# Tuning a minibinder against the phosphomevalonate dehydratase small subunit

A lone tyrosine, its broad ring tipped with a hydroxyl, marks this binding site on the small subunit of archaeal phosphomevalonate dehydratase. Near it lie a serine, a threonine and a hydrophobic patch of proline, isoleucines and leucines.

Target sequence: MSKVKIKARTIVEGQVEGKALISKDPISFYGGVDPETGIVREKGHSLEGVSIANKILIFPYGKGSTVGSYVILALAKNNVAPKAIINLESEPIIIIGCILTGIPLVDRPEKNIFDIVKDDDNVKVIARKDSAYILVSRDKFREKL

Starting binder, 70 residues: MKTFKEKLEKIAKVMKDFDEDEITFNDIQESVIAYFFFSNGDDMTKEDWKELEEALKLLEELYIEIKENR

The two are predicted to dock like this:
């Protein structure tokens, strides 16, 4: 079992644990994510056809419309929102959506998270008032991949 | 973020940290309005409308305070 601890900045507090879903591509919530299913619909996106529901969702930053908070709210209403979001730098409209829904949000990880985390790794997000930690666990069978 | 007042305080920090070019006050107001509709379903009661009105009033007061201290 490999374990890595990454310090980050808390935007929205919370403590959650789940499977990682990671993309180096920015995500457009409005037009790029289906609010009823959480499925990424943006053509050509690395996550196209994959649902973000109940994942520890990792992407660099948001892109697209200022109405992206609307989609985050709808995802939460439909029980298909991510368990938490990890960004390199969070956009203000995503921040607003996460504040309103209570989805834990952290950014500015102190290590290169895209080199460390793989899809389906177990990730625990501990976002406290003053600081956050991202705990990444992977069993030794998956380390060979 | 356990209470709506705590949510508004965090939103006020967003208003302070980001310029109107990145997010406008109208964008924030519309997000808060949408939150109440999604939280209460398609039909809002009289009490739900009262809570929304109070939230929007407080949000505007925070916005004005931030602009006056800039």
């Amino acid at each position: 079992m490999s374990k890595v601890k990454i310090k980050a900045r808390t935007i929205v507090e919370g403590q959650v644990e789940g499977k990682a879903l990671i993309s180096k591509d920015p995500i457009s919530f409005y037009g790029g994510v289906d609010p009823e299913t959480g499925i990424v619909r943006e053509k050509g996106h690395s996550l196209e056809g994959v649902s973000i529901a109940n994942k520890i969702l990792i992407f660099p930053y948001g892109k697209g419309s200022t109405v992206g908070s609307y989609v985050i709210l709808a995802l939460a209403k439909n029980n298909v929102a991510p368990k938490a979001i990890i960004n390199l730098e969070s956009e203000p409209i995503i921040i607003i959506g996460c504040i309103l829904t209570g989805i834990p949000l952290v950014d500015r990880p102190e290590k290169n998270i895209f080199d460390i985390v793989k899809d389906d790794d177990n990730v625990k997000v501990i976002a406290r008032k003053d600081s956050a930690y991202i705990l990444v666990s992977r069993d030794k069978f998956r380390e060979k991949l | 973020m356990k209470t709506f007042k705590e949510k508004l305080e965090k939103i006020a920090k967003v208003m302070k940290d980001f310029d109107e070019d990145e997010i406008t006050f109208n964008d924030i107001q519309e997000s808060v309005i949408a939150y109440f509709f999604f939280s209460n379903g398609d039909d809002m009661t009289k009490e739900d409308w009262k809570e929304l009105e109070e939230a929007l009033k407080l949000l505007e007061e925070l916005y004005i305070e931030i602009k006056e201290n800039r």

Every structure and binding effect described here is a prediction, and nothing has been measured. Each trial mutates the best binder so far, called the incumbent, and is compared with it.

## Trial 1: K10R

What happens when arginine replaces Lys10 in the binder's first helix? The variant scores below the starting design, which remains the incumbent. Both side chains are positive and both lie against target Ile99, so the contacts leave the drop unexplained.

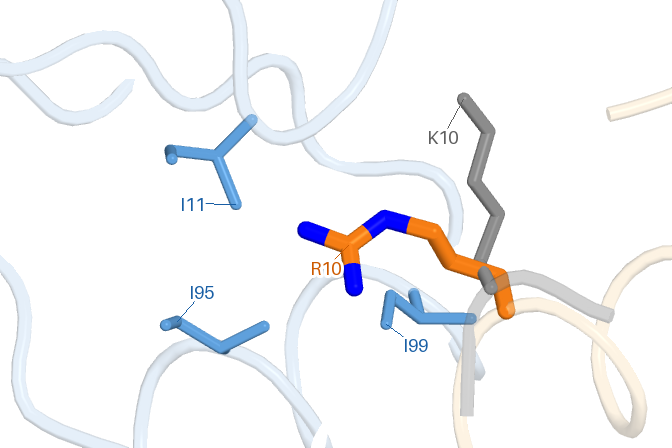
K10R beside target Ile11, Ile95 and Ile99, with the old side chain gray, the new one orange and target residues blue. Throughout, dashed lines are the polar contacts of just the one model drawn; the description keeps to bonds found in a majority of the models.

## Trial 2: K7L+F18V+E30M

How does the binder fare with leucine, valine and methionine at these positions? It scores far below the incumbent. Binder Lys7 rests on target Ile99 and Leu100 and hydrogen-bonds to their backbone, whereas leucine keeps only the Ile99 packing. Binder Phe18 covers target Pro92 and Ile95, but valine reaches just the proline. Met30 gains packing against target Tyr70, apparently too little to compensate, though no single mutation can be blamed.

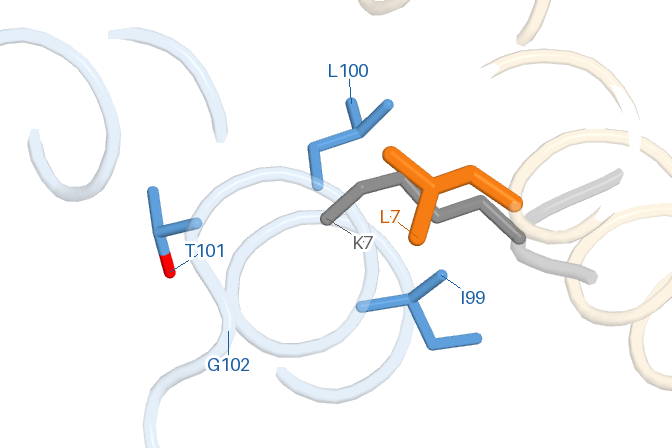
K7L with target Ile99, Leu100, Thr101 and Gly102.

## Trial 3: F18Y+Q29R+E30G

What if the loop's Phe18 gains a hydroxyl while the second helix takes arginine and glycine? This design scores above the incumbent, and all three mutations carry forward. Tyr18 covers target Pro92 and Ile95 as phenylalanine does. Position 29 has no stable target contact before or after, and position 30 still only grazes target Tyr70. The contacts reveal neither the reason for the gain nor which mutation supplies it.

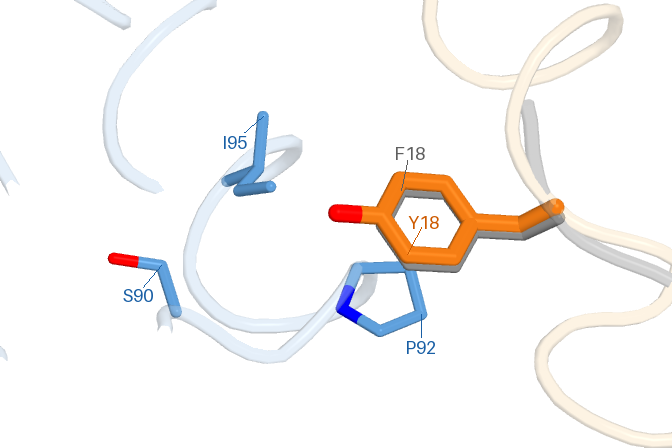
F18Y with target Ser90, Pro92 and Ile95.

## Trial 4: E22D

Does it matter if an acidic loop residue is one carbon shorter? The variant scores about level with the incumbent, so Glu22 stays. Glutamate brushes target Thr66 and Pro92, and aspartate brushes only Pro92. With the charge preserved, such a marginal contact probably has little to lose.

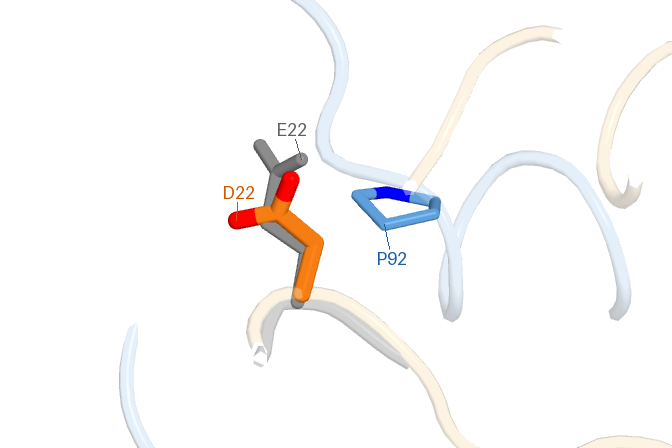
E22D near target Pro92.

## Trial 5: V14G+A34V+F38R

What comes of placing glycine in the first helix, and valine and arginine in the second? The result scores far below the incumbent. Beforehand, binder Val14 meets target Ile95 and Ile96, Ala34 meets target Tyr70, and Phe38 meets target Leu73, Ala74 and Lys77. The mutant cannot be placed reliably on the target, so its contacts are unknown. Removing a side chain, adding a branch and trading a ring for a charge could each disturb the fit.

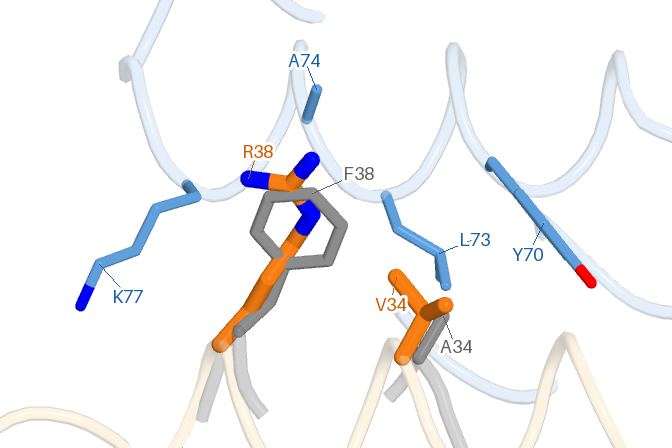
F38R and A34V with target Tyr70, Leu73, Ala74 and Lys77.

## Trial 6: S31A

Alanine favors helices more than serine does, so how does it serve in the second helix? It scores below the incumbent. Binder Ser31 hydrogen-bonds to target Ser69, while alanine merely skims target Ser69, Tyr70, Leu73, Ile96 and Leu100. The likely cost is a polar bond given up with no firm packing in return.

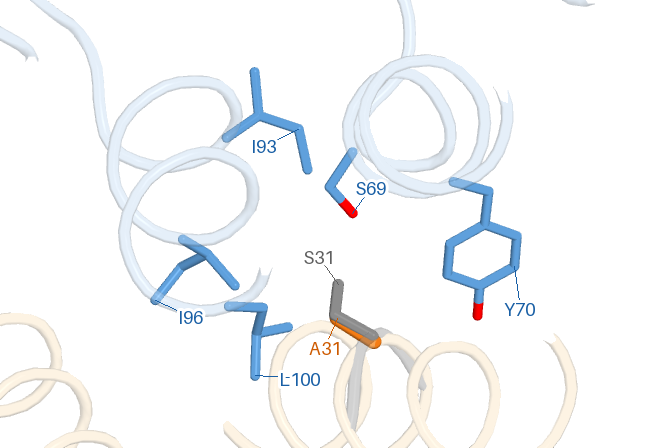
S31A among target Ser69, Tyr70, Ile93, Ile96 and Leu100.

## Trial 7: V14M

What does a longer hydrophobic side chain do at position 14 of the first helix? Methionine scores far below the incumbent's valine. It keeps target Ile95 and Ile96 and adds Pro92, while binder Ile11 picks up target Leu100. However, binder Lys7 loses its hydrogen bond to the backbone of target Ile99. The extra bulk may shift the helix, a reminder that more contact need not mean a better fit.

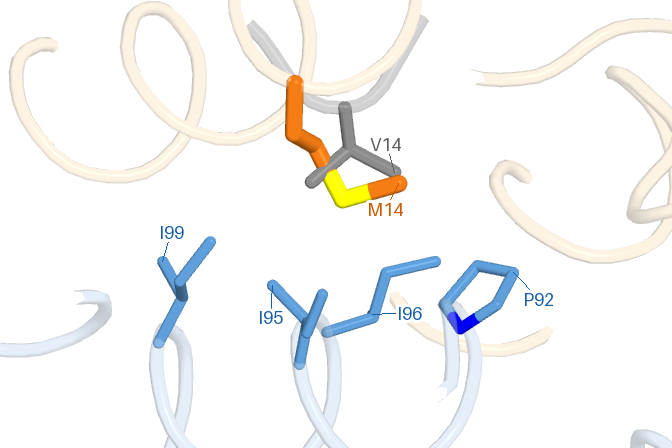
V14M with target Pro92, Ile95, Ile96 and Ile99.

## Trial 8: S31W+Y35F+G41W

How do two tryptophans and a phenylalanine change things? Together they score far below the incumbent. Trp31 exchanges the hydrogen bond to target Ser69 for packing against target Thr66, Ser69, Tyr70 and Ile96. Phe35 keeps target Leu100 but loses Leu73, and loop position 41 still only grazes target Lys77.

Elsewhere, binder Asp27 loses its hydrogen bond to target Thr66, and binder Val14 and Ile23 lose some packing. Trp31 may be wedging the surfaces apart, although its effect is not isolated.

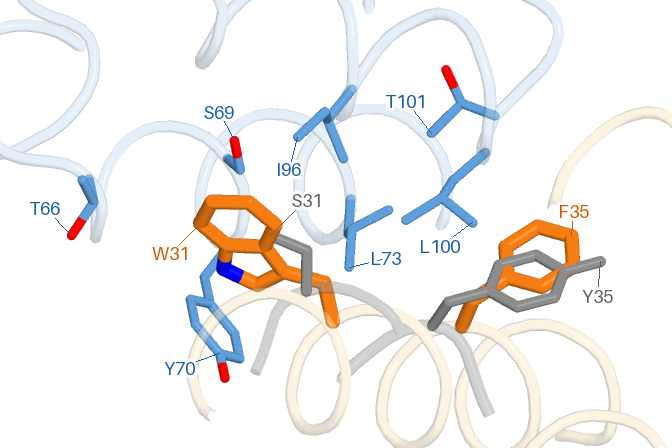
S31W and Y35F with target Thr66, Ser69, Tyr70, Leu73, Ile96 and Leu100.

## Trial 9: Y35R

And if arginine takes the place of Tyr35 in the second helix? The design scores below the incumbent. Arginine retains tyrosine's packing against target Leu73 and Leu100 and adds a hydrogen bond to the Leu100 backbone. Binder Phe4 and Ile11 also reach that leucine, while Val14 loses target Ile95. An aromatic ring plausibly suits this leucine surface better than a flexible, charged chain.

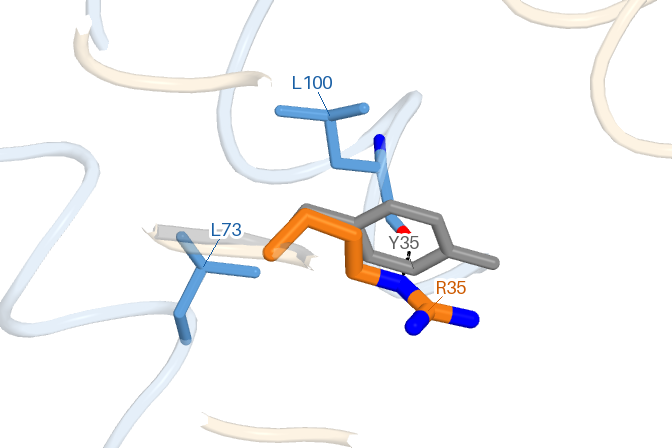
Y35R with target Leu73 and Leu100.

## Trial 10: Y18N+S31A+F38I

What follows when three binder side chains become smaller at once? The combination scores below the incumbent. Asn18 holds target Pro92 but lets go of Ile95, Ala31 cannot bond to target Ser69, and Ile38 keeps target Leu73 and Lys77 but loses Ala74. Binder Lys7, Ile23 and Ile28 also lose contacts. Since S31A alone is already unfavorable, the share of the other mutations is unclear.

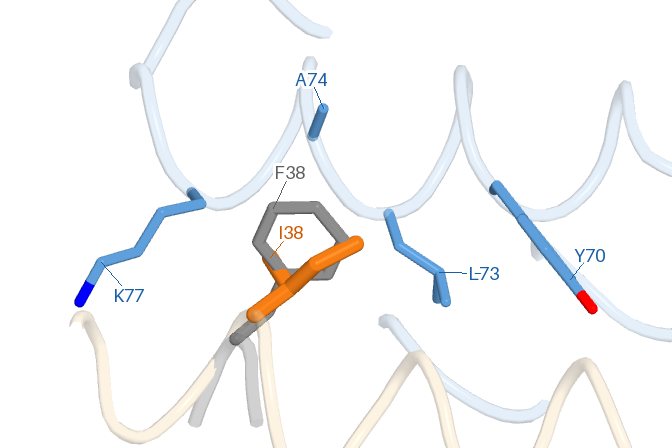
F38I with target Tyr70, Leu73, Ala74 and Lys77.

## Trial 11: D48Q

Does removing a negative charge from the third helix make a difference? Gln48 scores above the incumbent and is carried forward alongside F18Y+Q29R+E30G. Neither aspartate nor glutamine makes lasting contact with the target, so the interface offers no explanation. Glutamine's greater preference for helices, or the change in overall charge, might contribute.

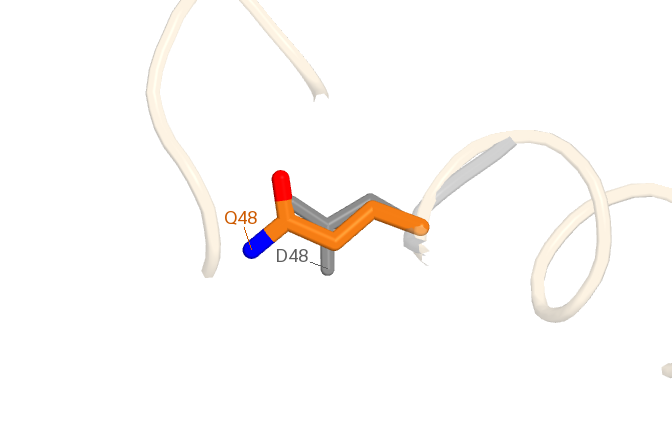
D48Q, with no target residue close enough to be drawn.

## Trial 12: K10A+I23V+S31A

How does the new incumbent respond to trimming in its first two helices and the loop between them? The trimmed version scores far below it. Ala10 still touches target Ile99, but Val23 keeps only target Pro92, where isoleucine also reaches Ile93. The hydrogen bonds from binder Ser31 to target Ser69 and from binder Lys7 to target Ile99 disappear. New contacts, including a bond from the binder's Gly30 backbone to target Tyr70, apparently fail to make up the difference.

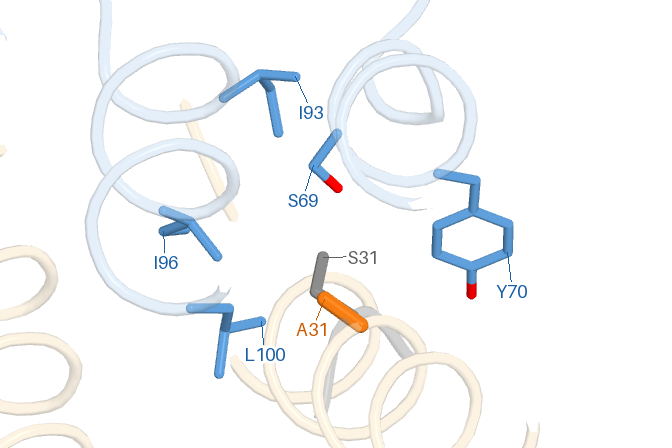
S31A with target Ser69, Tyr70, Ile93, Ile96 and Leu100.

## Trial 13: I23V+S31A+F38I

What if I23V and S31A are paired with isoleucine at position 38 instead? This set also scores far below the incumbent. Val23 again loses target Ile93, and Ala31 the bond to target Ser69. Ile38 meets target Leu73 and Lys77, just as Phe38 does in this incumbent. In the first helix, Lys7 loses its bond to target Ile99, and Ile11 moves from target Ile96 to Leu100, suggesting that the binder sits differently.

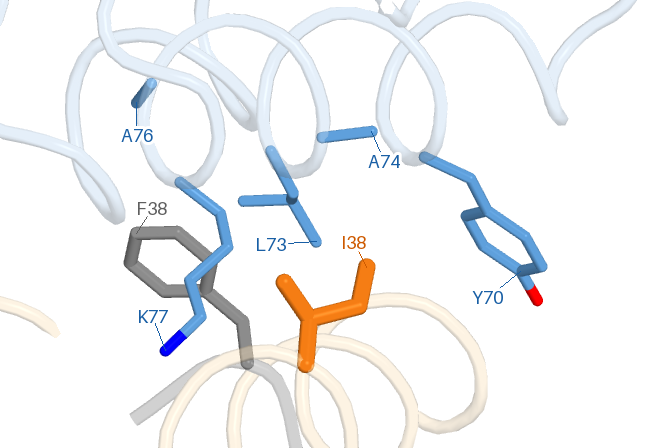
F38I with target Tyr70, Leu73, Ala74, Ala76 and Lys77.

## Trial 14: K10Q+E22Y+D27S

Where does the design land when three charged residues turn neutral? It scores below the incumbent. Gln10 stays against target Ile99, while Tyr22 lacks even glutamate's faint contacts. Binder Asp27 packs against target Thr66 and hydrogen-bonds to it, and serine keeps the packing but bonds to the threonine's backbone. Binder Ile23 loses target Pro92 and Ile93 as binder Val14 and Glu20 reach the proline. A rearranged loop may be the cost, though no mutation is singled out.

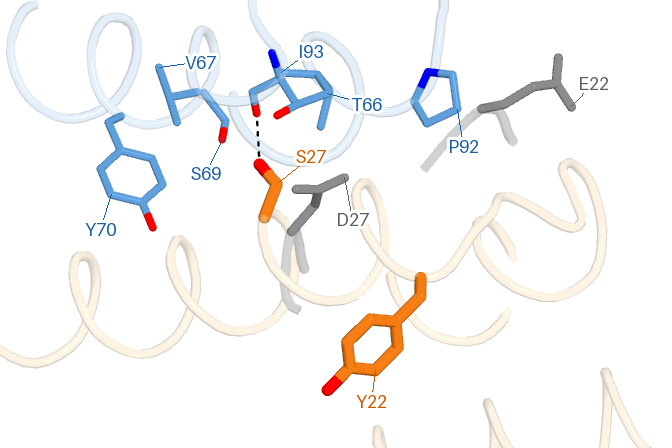
D27S and E22Y with target Thr66, Val67, Ser69, Tyr70, Pro92 and Ile93.

## Trial 15: S31A

How does S31A alone behave now that Gln48 is present? This time it scores far below the incumbent. The hydrogen bond to target Ser69 again gives way to glancing contacts. Binder Phe4 and Ile11 gain target Leu100, and the Gly30 backbone bonds to target Tyr70, without rescuing the design. A drop in both backgrounds supports the inference that the serine hydroxyl matters.

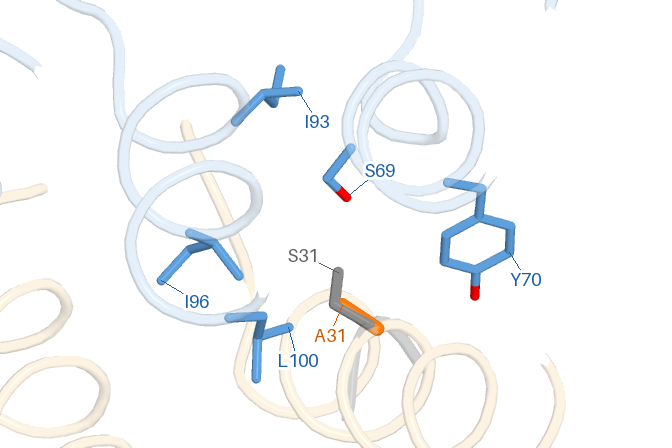
S31A surrounded by target Ser69, Tyr70, Ile93, Ile96 and Leu100.

## Trial 16: F38L

What is the effect of swapping Phe38, late in the second helix, for leucine? The leucine variant scores below the incumbent. Phenylalanine lies against target Leu73 and Lys77, whereas leucine packs only against Leu73 and bonds to Lys77 through its own backbone. Binder Lys7 also loses its bond to target Ile99. The broad ring probably spans the target's leucine and the hydrocarbon stem of its lysine more effectively.

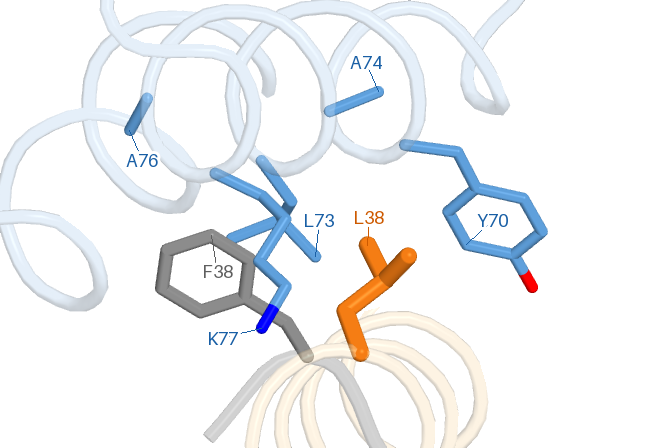
F38L with target Tyr70, Leu73, Ala74, Ala76 and Lys77.

## Trial 17: F25Y

Does adding a hydroxyl to Phe25 in the second helix change anything? The two designs score about the same, and the incumbent stays. Neither ring engages the target steadily, which fits the neutral result.

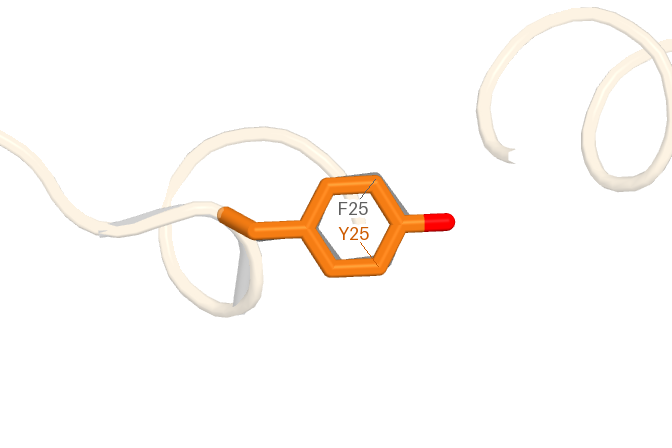
F25Y, with no target residue near enough to show.

## Trial 18: I11V+Y18W+G30I

What about a smaller side chain at position 11 and larger ones at 18 and 30? The variant scores far below the incumbent. Binder Ile11 bridges target Ile96 and Ile99, but valine reaches only Ile99. Trp18 covers target Pro92 and Ile95 as tyrosine does, and Ile30 loses glycine's light touch on target Tyr70. Binder Lys7 also loses its bond to target Ile99. A loosened first helix is one possible cause, but the mutations cannot be separated.

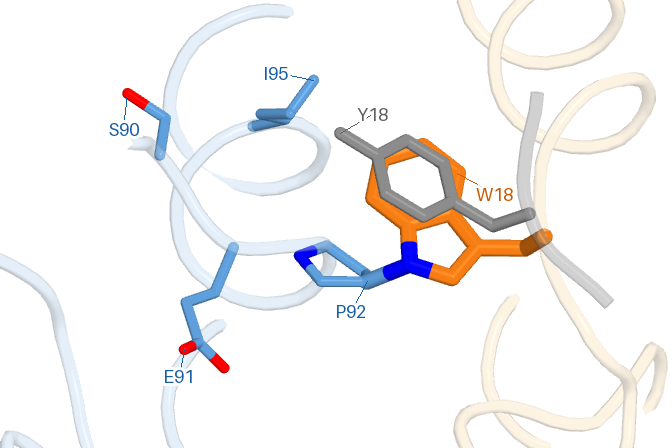
Y18W with target Ser90, Glu91, Pro92 and Ile95.

## The final design: F18Y+Q29R+E30G+D48Q

The best design overall comes from trial 11. It scores above the start, and its interface is predicted with confidence.

Final sequence: MKTFKEKLEKIAKVMKDYDEDEITFNDIRGSVIAYFFFSNGDDMTKEQWKELEEALKLLEELYIEIKENR

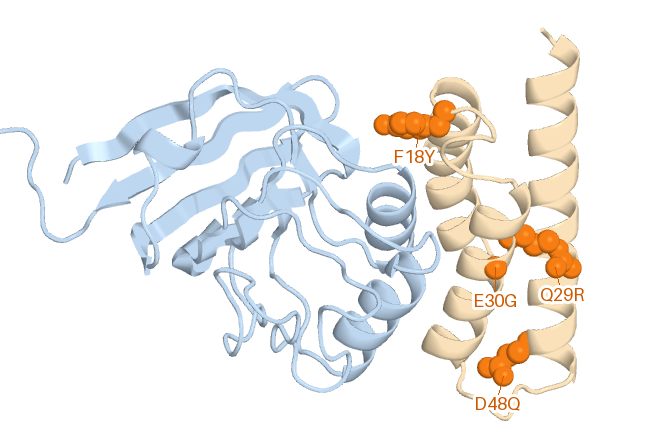
The final complex, with the target pale blue, the binder pale orange and the side chains that differ from the start as orange spheres.

## What this target wants from a binder

The predictions favor closely fitted hydrophobic cover along the target helix from Pro92 to Leu100. Binder Ile11, Val14 and the stem of Lys10 supply it, together with an aromatic ring at position 18, Ile23 and Ile28. Farther along the binder, Ala34 meets target Tyr70, Tyr35 covers target Leu73 and Leu100, and Phe38 spans target Leu73 and Lys77.

They also favor well-placed polar groups. The clearest case is the small hydroxyl of binder Ser31, bonded to target Ser69. Binder Lys7 bonds to the backbone of target Ile99 and Leu100, and binder Asp27 to target Thr66, although neither is mutated alone.

Single mutations argue against arginine at binder positions 10 and 35, methionine at 14, alanine at 31 and leucine at 38. Combined mutations suggest, less firmly, that Ile11 and Ile23 should not shrink and Ser31 should not grow. The predicted gains preserve the main contacts, so the favored approach is to keep that arrangement and explore positions at its edge or away from the target.